# Refining a nanobody against a ParE-like toxin

The surface covered by this nanobody spans the target's N-terminal tail, a short strand and parts of two helices, and it mixes hydrophobic side chains with charged ones. The target is the ParE-like toxin of a type II ParDE toxin-antitoxin system from Bacteroidota.

Target sequence: MIVFDFELNYFEEVERDIDEAKLWYYEQSPDTDLEERFAKAIKEIILKIQKNPFIYSPIFKNIRIAHPKIFPYGVHFYIEEDIKQITIVAILHNKQDRTKLKKRL

Starting nanobody: QLQLVETGGGLVKPGGSLRLSCVVSGFRSGNNNLAWVRQAPGKELEWVSDIIRLIEEKYYADSVKGRFTISTDNAKNTLYLQMSSLKPEDTAVYYCARGGGGNIERYKYWGQGTQVTVSS

The predicted pose of the binder on its target:
């Protein structure tokens, strides 16, 4: 049995964030596994966040960013320590401005 | 408010198959980890399986690996448990719940349960 101290939640828009990035990588290299590698990198960083979320310092209000290996994206999340929850709010390319994030918050 | 409703339980012979469904309603924002937990007569609650829906990360108790498959249909807000090669030991009330990480003491939302009976 795998035990995580913090429960994972996410904003509904995060599913779209992942799908849009996967589609983009598929369109750039349809004959490679780049899309699958992106999805795996996102999975790995999300599991790292869930295991130890406090190693990522807040950078804007209570929002923290974790970066997957290789891919220029940031997983934006906040922690509610008193109820032991992590909420992912956005997965954005490093060059996107924070307007999209601010609209969600 | 969040509601979880299980269906698909019943009587089945050993070696048989059954698919449980859990319809999640009242859900508005954020997706949740969803789990199956069972309780055999006179026994404690036993975590069976959970899924992190965002990344389709699936986890199973050793007692059900290879026989049970958890899945979701996000368009229908439905969680499934496909059970195969059923044994008398699988007889239990099966609950779907919102929670993750195997720490069932923290699960806040539970369905009413559906009875699965595996008997000759």
């Amino acid at each position: 049995m795998i035990v995580f101290d913090f429960e994972l939640n996410y904003f509904e828009e995060v599913e779209r964030d992942i799908d849009e990035a996967k589609l983009w990588y598929y369109e750039q290299s349809p004959d490679t596994d780049l899309e699958e590698r992106f999805a795996k990198a996102i999975k790995e960083i999300i599991l790292k966040i869930q295991k130890n979320p406090f190693i990522y310092s807040p950078i804007f209000k209570n929002i923290r960013i974790a970066h997957p290996k290789i891919f220029p994206y940031g997983v934006h999340f906040y922690i509610e320590e008193d109820i032991k929850q992590i909420t992912i709010v956005a997965i954005l390319h490093n060059k996107q401005d924070r307007t999209k994030l601010k609209k969600r918050l | 408010q969040l509601q979880l409703v299980e269906t698909g339980g019943g009587l089945v012979k050993p070696g048989g198959s059954l698919r449980l469904s859990c319809v999640v309603s009242g859900f508005r924002s954020g997706n949740n980890n969803l789990a199956w937990v069972r309780q055999a007569p006179g026994k404690e609650l036993e975590w069976v399986s959970d899924i992190i829906r965002l990344i389709e990360e699936k986890y199973y108790a050793d007692s059900v690996k290879g026989r049970f498959t958890i899945s979701t249909d996000n368009a229908k807000n439905t969680l499934y448990l496909q059970m195969s090669s059923l044994k008398p030991e699988d007889t239990a009330v099966y609950y779907c719940a919102r929670g993750g990480g195997g720490n069932i003491e923290r699960y806040k939302y539970w369905g009413q349960g559906t009875q699965v009976t595996v008997s000759s």

Every structure and binding outcome here comes from computation, not experiment. Residues are numbered sequentially along each chain, without an antibody scheme. Each candidate alters the nanobody's binding loops (CDRs) and is compared with the working design, the best so far. Initially that is the starting nanobody, which has no reliable placement on the toxin.

## Asn33 to Leu and Tyr59 to Met

Changing Asn33 to Leu in CDR1 and Tyr59 to Met in CDR2 is predicted to weaken binding. Both substitutions remove hydrogen-bonding groups, but neither design docks convincingly, so contacts cannot explain the result.

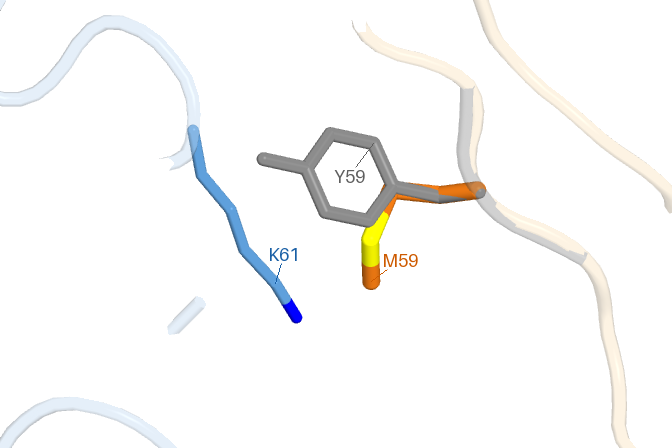
Tyr59 to Met near toxin Lys61, with the earlier nanobody overlaid on the new pose, the old side chain gray, the new one orange and the toxin residue blue. Each close-up shows one of several predicted models, with close polar atoms joined by dashes; only those that persist from model to model count as bonds in the text.

## Asn31 to Met and Tyr59 to Lys

Together, Asn31 to Met in CDR1 and Tyr59 to Lys in CDR2 are predicted to weaken binding. The placement remains uncertain. Both candidates so far remove Tyr59, which hints that its ring is useful, though neither tests it alone.

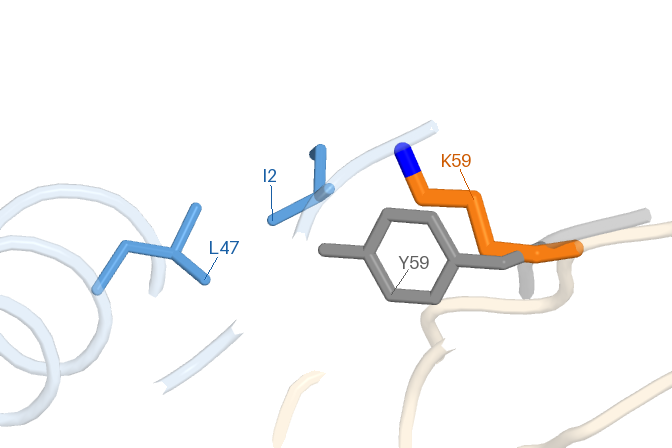
Tyr59 to Lys beside toxin Ile2 and Leu47.

## Arg53 to Glu

Arg53 to Glu, a charge reversal in CDR2, is predicted to weaken binding. The site's glutamates might repel another acid, but without a trustworthy pose this is conjecture.

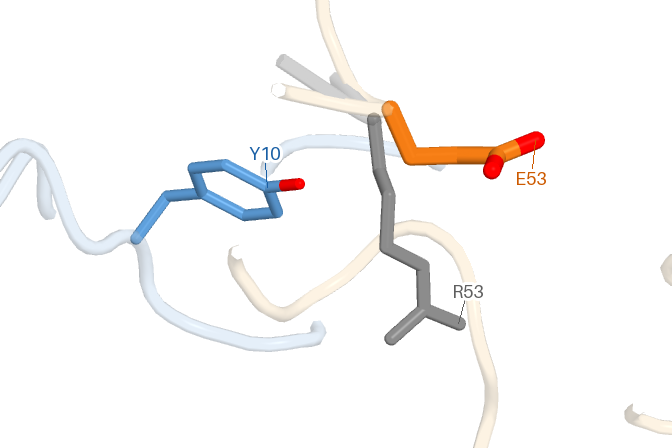
Arg53 to Glu with toxin Tyr10.

## Glu57 to Asp and Arg106 to Tyr

Weaker binding is predicted when Glu57 to Asp in CDR2 accompanies Arg106 to Tyr in CDR3. One shortens an acid and the other trades a positive charge for a ring. Docking stays unresolved, and their effects cannot be separated.

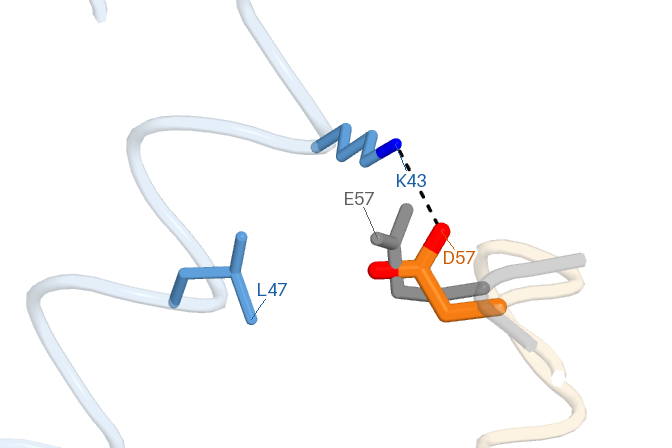
Glu57 to Asp near toxin Lys43 and Leu47.

## Leu54 to Ile

Leu54 to Ile in CDR2 leaves predicted binding essentially unchanged. This candidate does adopt a definite pose, with Ile54 against toxin Tyr10, Val14 and Ile18. Plausible hydrophobic contacts bring no clear advantage here, and the starting nanobody remains the working design.

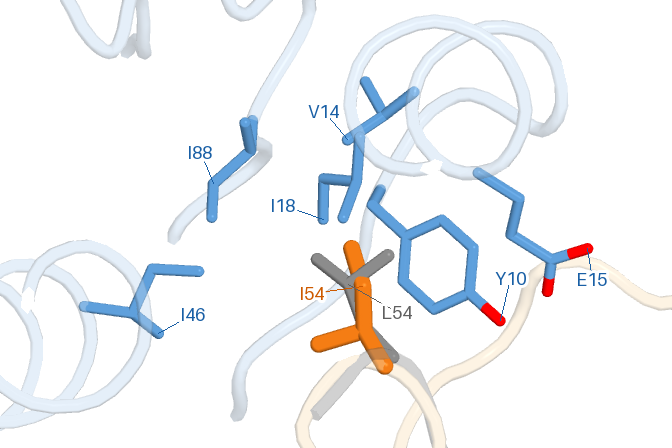
Leu54 to Ile among toxin residues including Tyr10, Val14, Glu15 and Ile18.

## Glu56 to Ser

Changing Glu56 to Ser in CDR2 makes little difference to predicted binding. The small, neutral serine forms no lasting contact with the toxin, and the substitution is set aside.

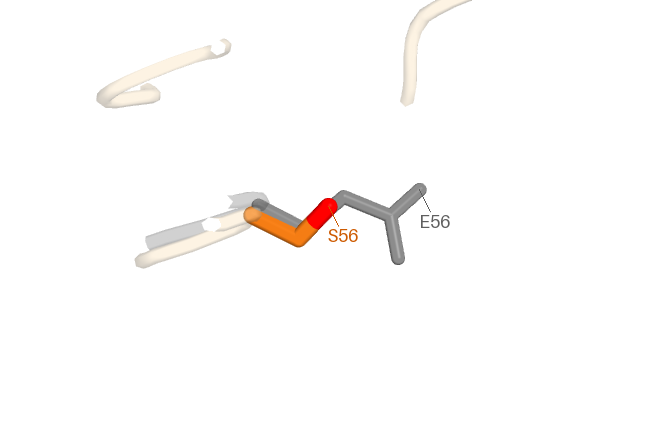
Glu56 to Ser, with no toxin residue near enough to draw.

## Ile52 to Asp

Ile52 to Asp in CDR2 is predicted to strengthen binding. The previously unplaced nanobody now docks with Asp52 resting against toxin Tyr10 and hydrogen-bonding to it. Isoleucine's side chain cannot form such a bond, whose directionality may help fix the orientation. This candidate becomes the working design.

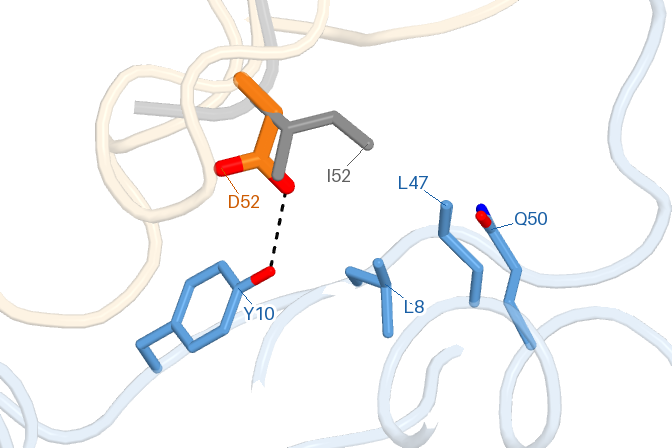
Ile52 to Asp with toxin Leu8, Tyr10, Leu47 and Gln50.

## Arg106 to Lys

In CDR3, Arg106 to Lys is predicted to weaken binding. Arginine lies against toxin Lys84, whereas lysine only grazes Ile83. Since the charge is preserved, arginine's longer reach or flat guanidinium group probably accounts for the difference.

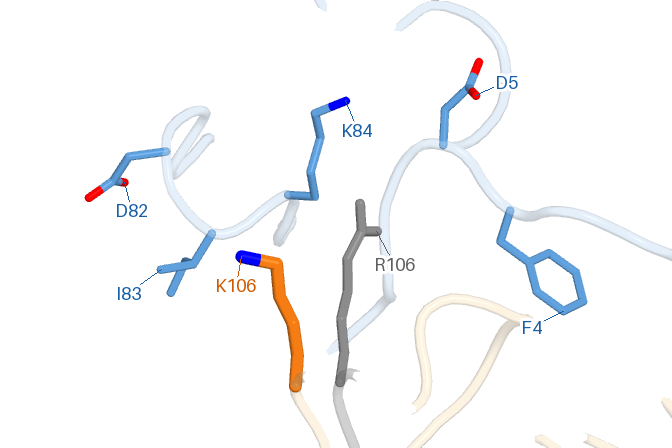
Arg106 to Lys near toxin Phe4, Asp5, Asp82, Ile83 and Lys84.

## Gly101 to Glu

Predicted binding weakens with Gly101 to Glu in CDR3. Glycine brushes toxin Ile2 and Phe4, while the candidate has no dependable pose. A charged side chain may fit poorly beside these hydrophobic residues, or the loop may need glycine's flexibility.

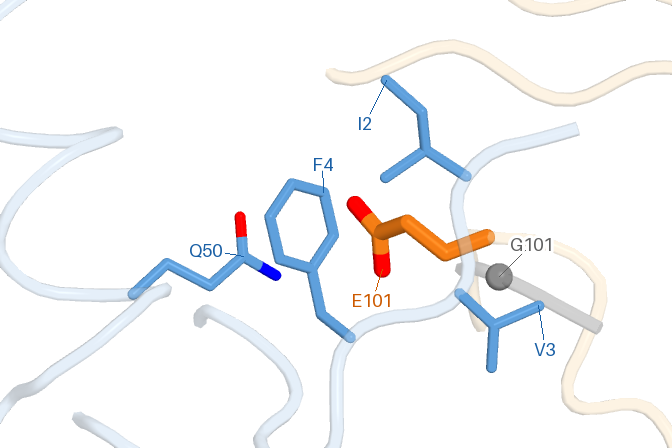
Gly101 to Glu with toxin Ile2, Val3, Phe4 and Gln50.

## Asn33 to Arg and Leu54 to Ile

Combining Asn33 to Arg in CDR1 with Leu54 to Ile in CDR2 is predicted to strengthen binding, and both enter the working design. Asn33 lightly touches toxin Glu7 and Leu8, and Arg33 only Leu8. Ile54 keeps leucine's packing against toxin Tyr10 and Glu15 but loses Ile18, while nanobody Arg106 leaves toxin Lys84. These losses do not explain the gain.

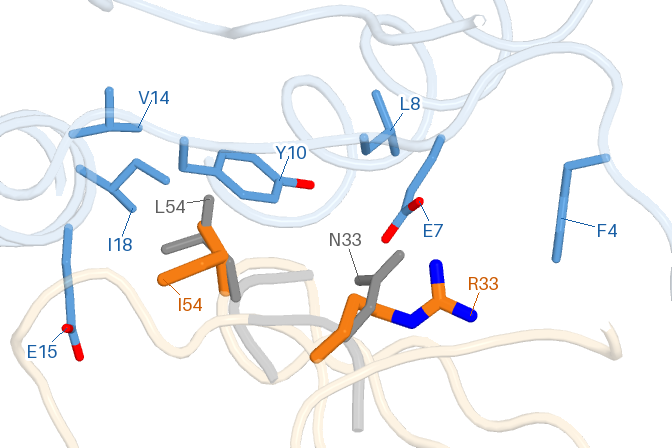
Asn33 to Arg and Leu54 to Ile amid toxin residues including Glu7, Leu8, Tyr10, Glu15 and Ile18.

## Gly100 to His

Gly100 to His in CDR3 is predicted to weaken binding. Histidine reaches toxin Glu7, where glycine has no stable partner, and nanobody Arg28 gains a salt bridge to toxin Glu12. The added contacts leave the decline unexplained, a warning against judging a design by contacts alone.

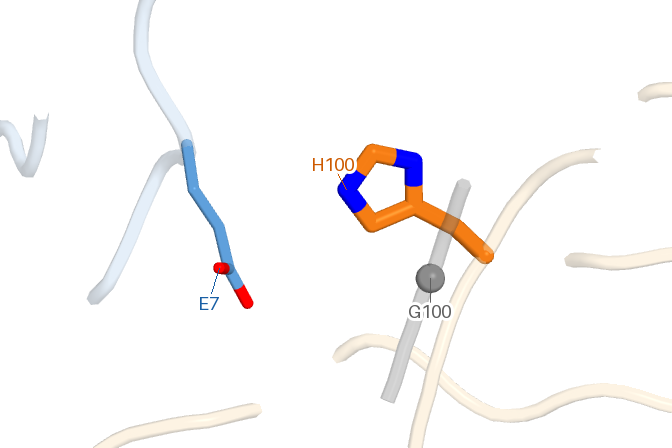
Gly100 to His beside toxin Glu7.

## Arg53 to Lys and Gly102 to Ile

The candidate carrying Arg53 to Lys in CDR2 and Gly102 to Ile in CDR3 is predicted to bind more weakly. Lysine fails to keep arginine's salt bridge to toxin Glu15, and position 102 has no persistent contact either way.

The nanobody also shifts. Its Ile54 leaves toxin Glu15, Glu56 replaces Glu57 in a salt bridge to toxin Lys43, and Arg33 and Arg98 meet toxin Tyr10 and Glu12, respectively. Arg53 may anchor the pose, although Ile102 could also cause the movement.

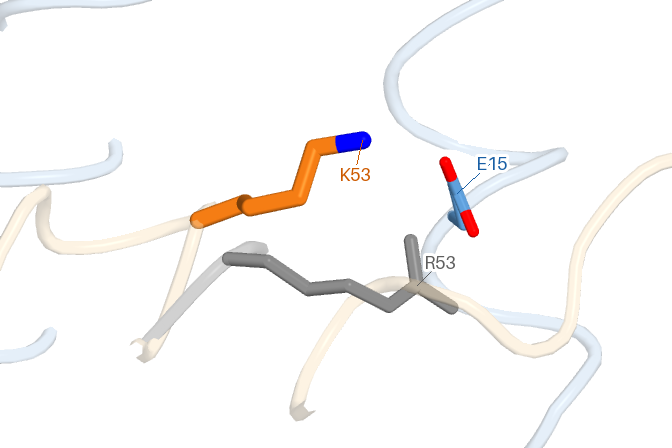
Arg53 to Lys with toxin Glu15.

## Ile54 to Leu

Reverting Ile54 to Leu in CDR2 is predicted to weaken binding. Leucine retains toxin Tyr10 and Glu15 and regains Ile18, so lost contacts are not the cause. The reversion isolates a benefit of isoleucine that is absent in the starting nanobody, suggesting that its shape helps only in the altered surroundings.

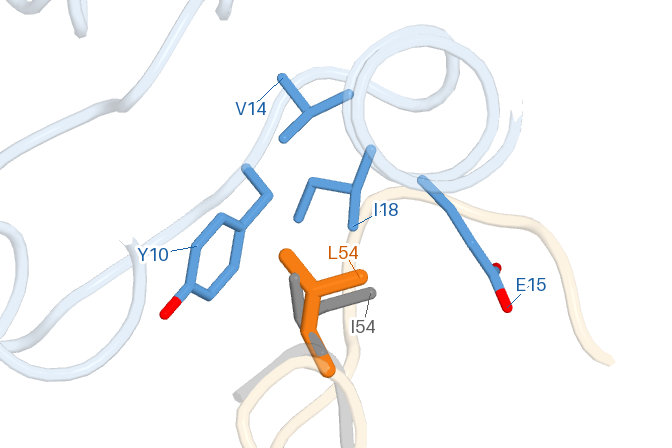
Ile54 to Leu near toxin Tyr10, Val14, Glu15 and Ile18.

## Ile55 to Phe

Ile55 to Phe in CDR2 is predicted to weaken binding sharply. Isoleucine nestles against Lys43, Ile46 and Leu47 on a toxin helix, but with phenylalanine no credible pose survives. Both are hydrophobic, so the ring is probably too large or poorly shaped for this patch.

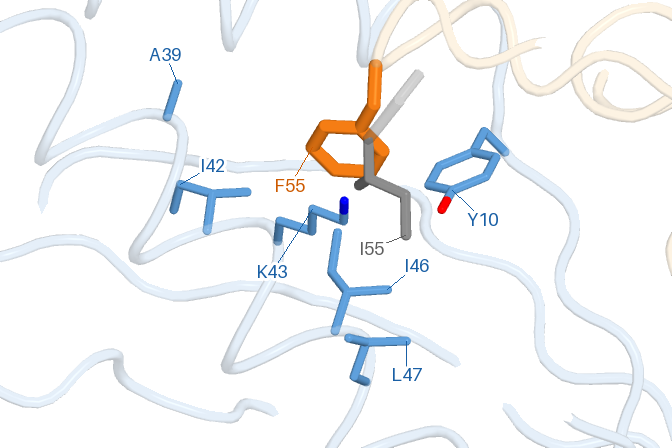
Ile55 to Phe among toxin Tyr10, Ala39, Ile42, Lys43, Ile46 and Leu47.

## Asn32 to Pro and Asp52 to Leu

Much weaker binding is predicted for Asn32 to Pro in CDR1 with Asp52 to Leu in CDR2. In the working design both residues touch toxin Tyr10, with Asp52 hydrogen-bonding to it and Asn32 to the backbone of toxin Leu8. Neither new side chain can hydrogen-bond, and proline also constrains the loop. Either substitution could explain why docking becomes unreliable.

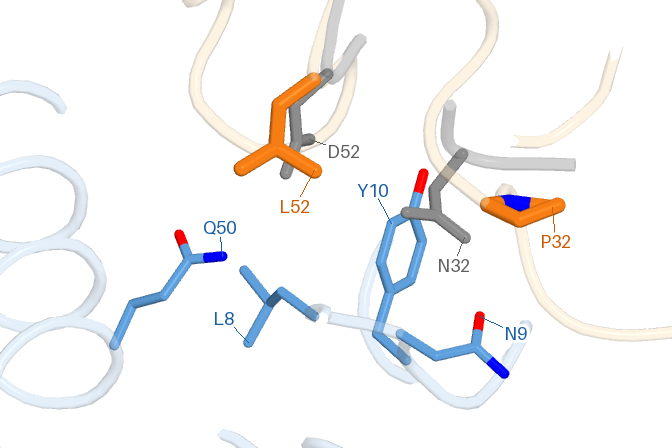
Asn32 to Pro and Asp52 to Leu with toxin Leu8, Asn9, Tyr10 and Gln50.

## Glu57 to Asp

On its own, Glu57 to Asp in CDR2 is predicted to strengthen binding, and it is carried forward. The shorter acid gives up a salt bridge to toxin Lys43 but still lies against that residue and now touches Leu47. In CDR1, Ser29 gains a hydrogen bond to the backbone of toxin Glu12, and Gly30 bonds backbone to backbone with toxin Tyr10.

Better seating along the strand may outweigh the lost bridge. The earlier setback with Asp57 could reflect the accompanying Tyr106 or the different background.

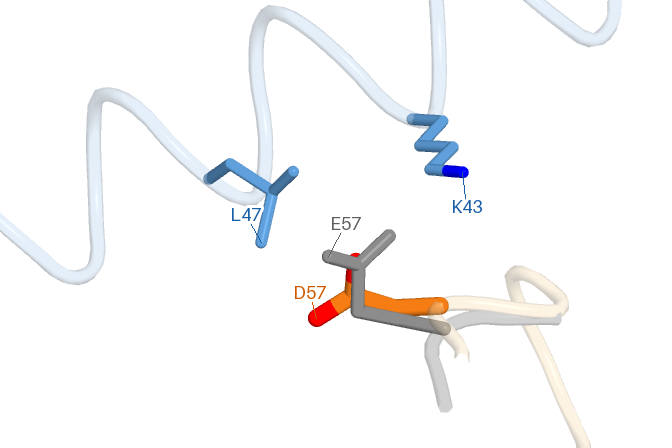
Glu57 to Asp beside toxin Lys43 and Leu47.

## Glu56 to Asp and Gly100 to His

Pairing Glu56 to Asp in CDR2 with Gly100 to His in CDR3 is predicted to strengthen binding, and both are kept. Position 56 preserves its backbone hydrogen bond to toxin Lys43. Where glycine has no regular contact, His100 hydrogen-bonds to the backbone of toxin Ile2 and leans on Phe4.

The tail may suit histidine better than Glu7, its partner in the earlier candidate. Because Asp56 arrives with it, however, the credit cannot be assigned.

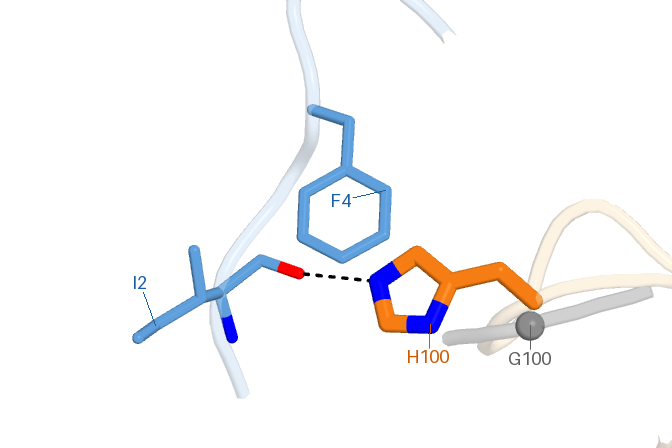
Gly100 to His with toxin Ile2 and Phe4.

## Gly30 to Arg and Asp52 to Ile

Gly30 to Arg in CDR1 and Asp52 to Ile in CDR2 are together predicted to weaken binding greatly. Both replaced residues hydrogen-bond to toxin Tyr10, and the candidate cannot be placed with confidence. Arginine may disrupt the close backbone pairing, while isoleucine removes the carboxylate, but their contributions are not separated.

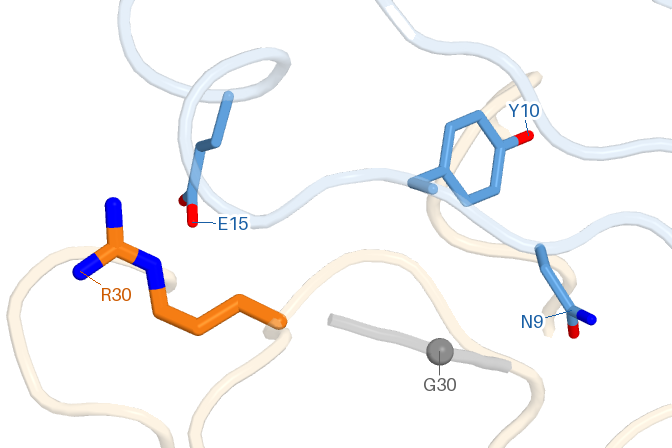
Gly30 to Arg near toxin Asn9, Tyr10 and Glu15, with the candidate overlaid on the earlier design's pose.

## What this toxin wants from a binder

The best design overall carries Asn33 to Arg, Ile52 to Asp, Leu54 to Ile, Glu56 to Asp, Glu57 to Asp and Gly100 to His. It is predicted to bind far more strongly than the starting nanobody, through a confidently modelled interface.

Final nanobody: QLQLVETGGGLVKPGGSLRLSCVVSGFRSGNNRLAWVRQAPGKELEWVSDIDRIIDDKYYADSVKGRFTISTDNAKNTLYLQMSSLKPEDTAVYYCARGHGGNIERYKYWGQGTQVTVSS

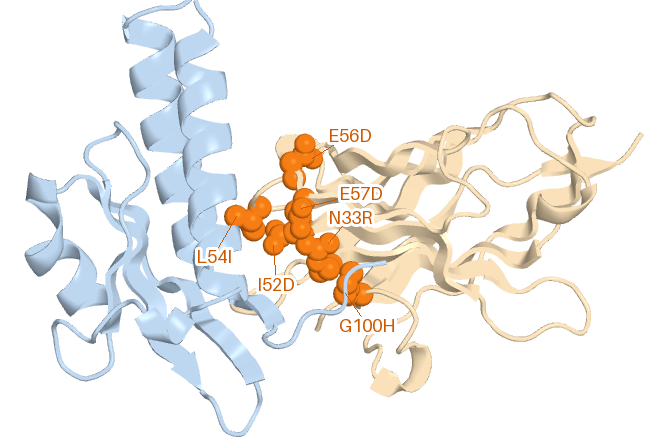
The final complex, with the toxin pale blue, the nanobody pale orange and side chains that differ from the start as orange spheres.

The predictions favor an interface built around CDR2. They point to a hydrogen-bonding aspartate at position 52 for toxin Tyr10, arginine at 53 for a salt bridge to Glu15, and isoleucine at 54 against both partners. Along the toxin helix bearing Lys43, Ile46 and Leu47, they favor compact, aliphatic Ile55 and short Asp57, with position 56 bonding through its backbone.

In CDR1, the favored arrangement has Ser29, Gly30 and Asn31 hydrogen-bonding to toxin Glu12, Tyr10 and Asn9, largely through backbone atoms. The toxin's hydrophobic tail meets mostly aromatic nanobody residues: framework Trp47 covers Met1, while Tyr59 and His100 engage Ile2 and Phe4. Nanobody Arg33 also rests on Phe4.

The predictions discourage phenylalanine at nanobody position 55, glutamate at 53 or 101, and lysine at 106. Hydrophobic replacements for Asp52 and the removal of Tyr59 also fare poorly, though in paired substitutions. Conservative changes at 54 and 57, like histidine at 100, depend on context and are best judged within the whole modelled interface.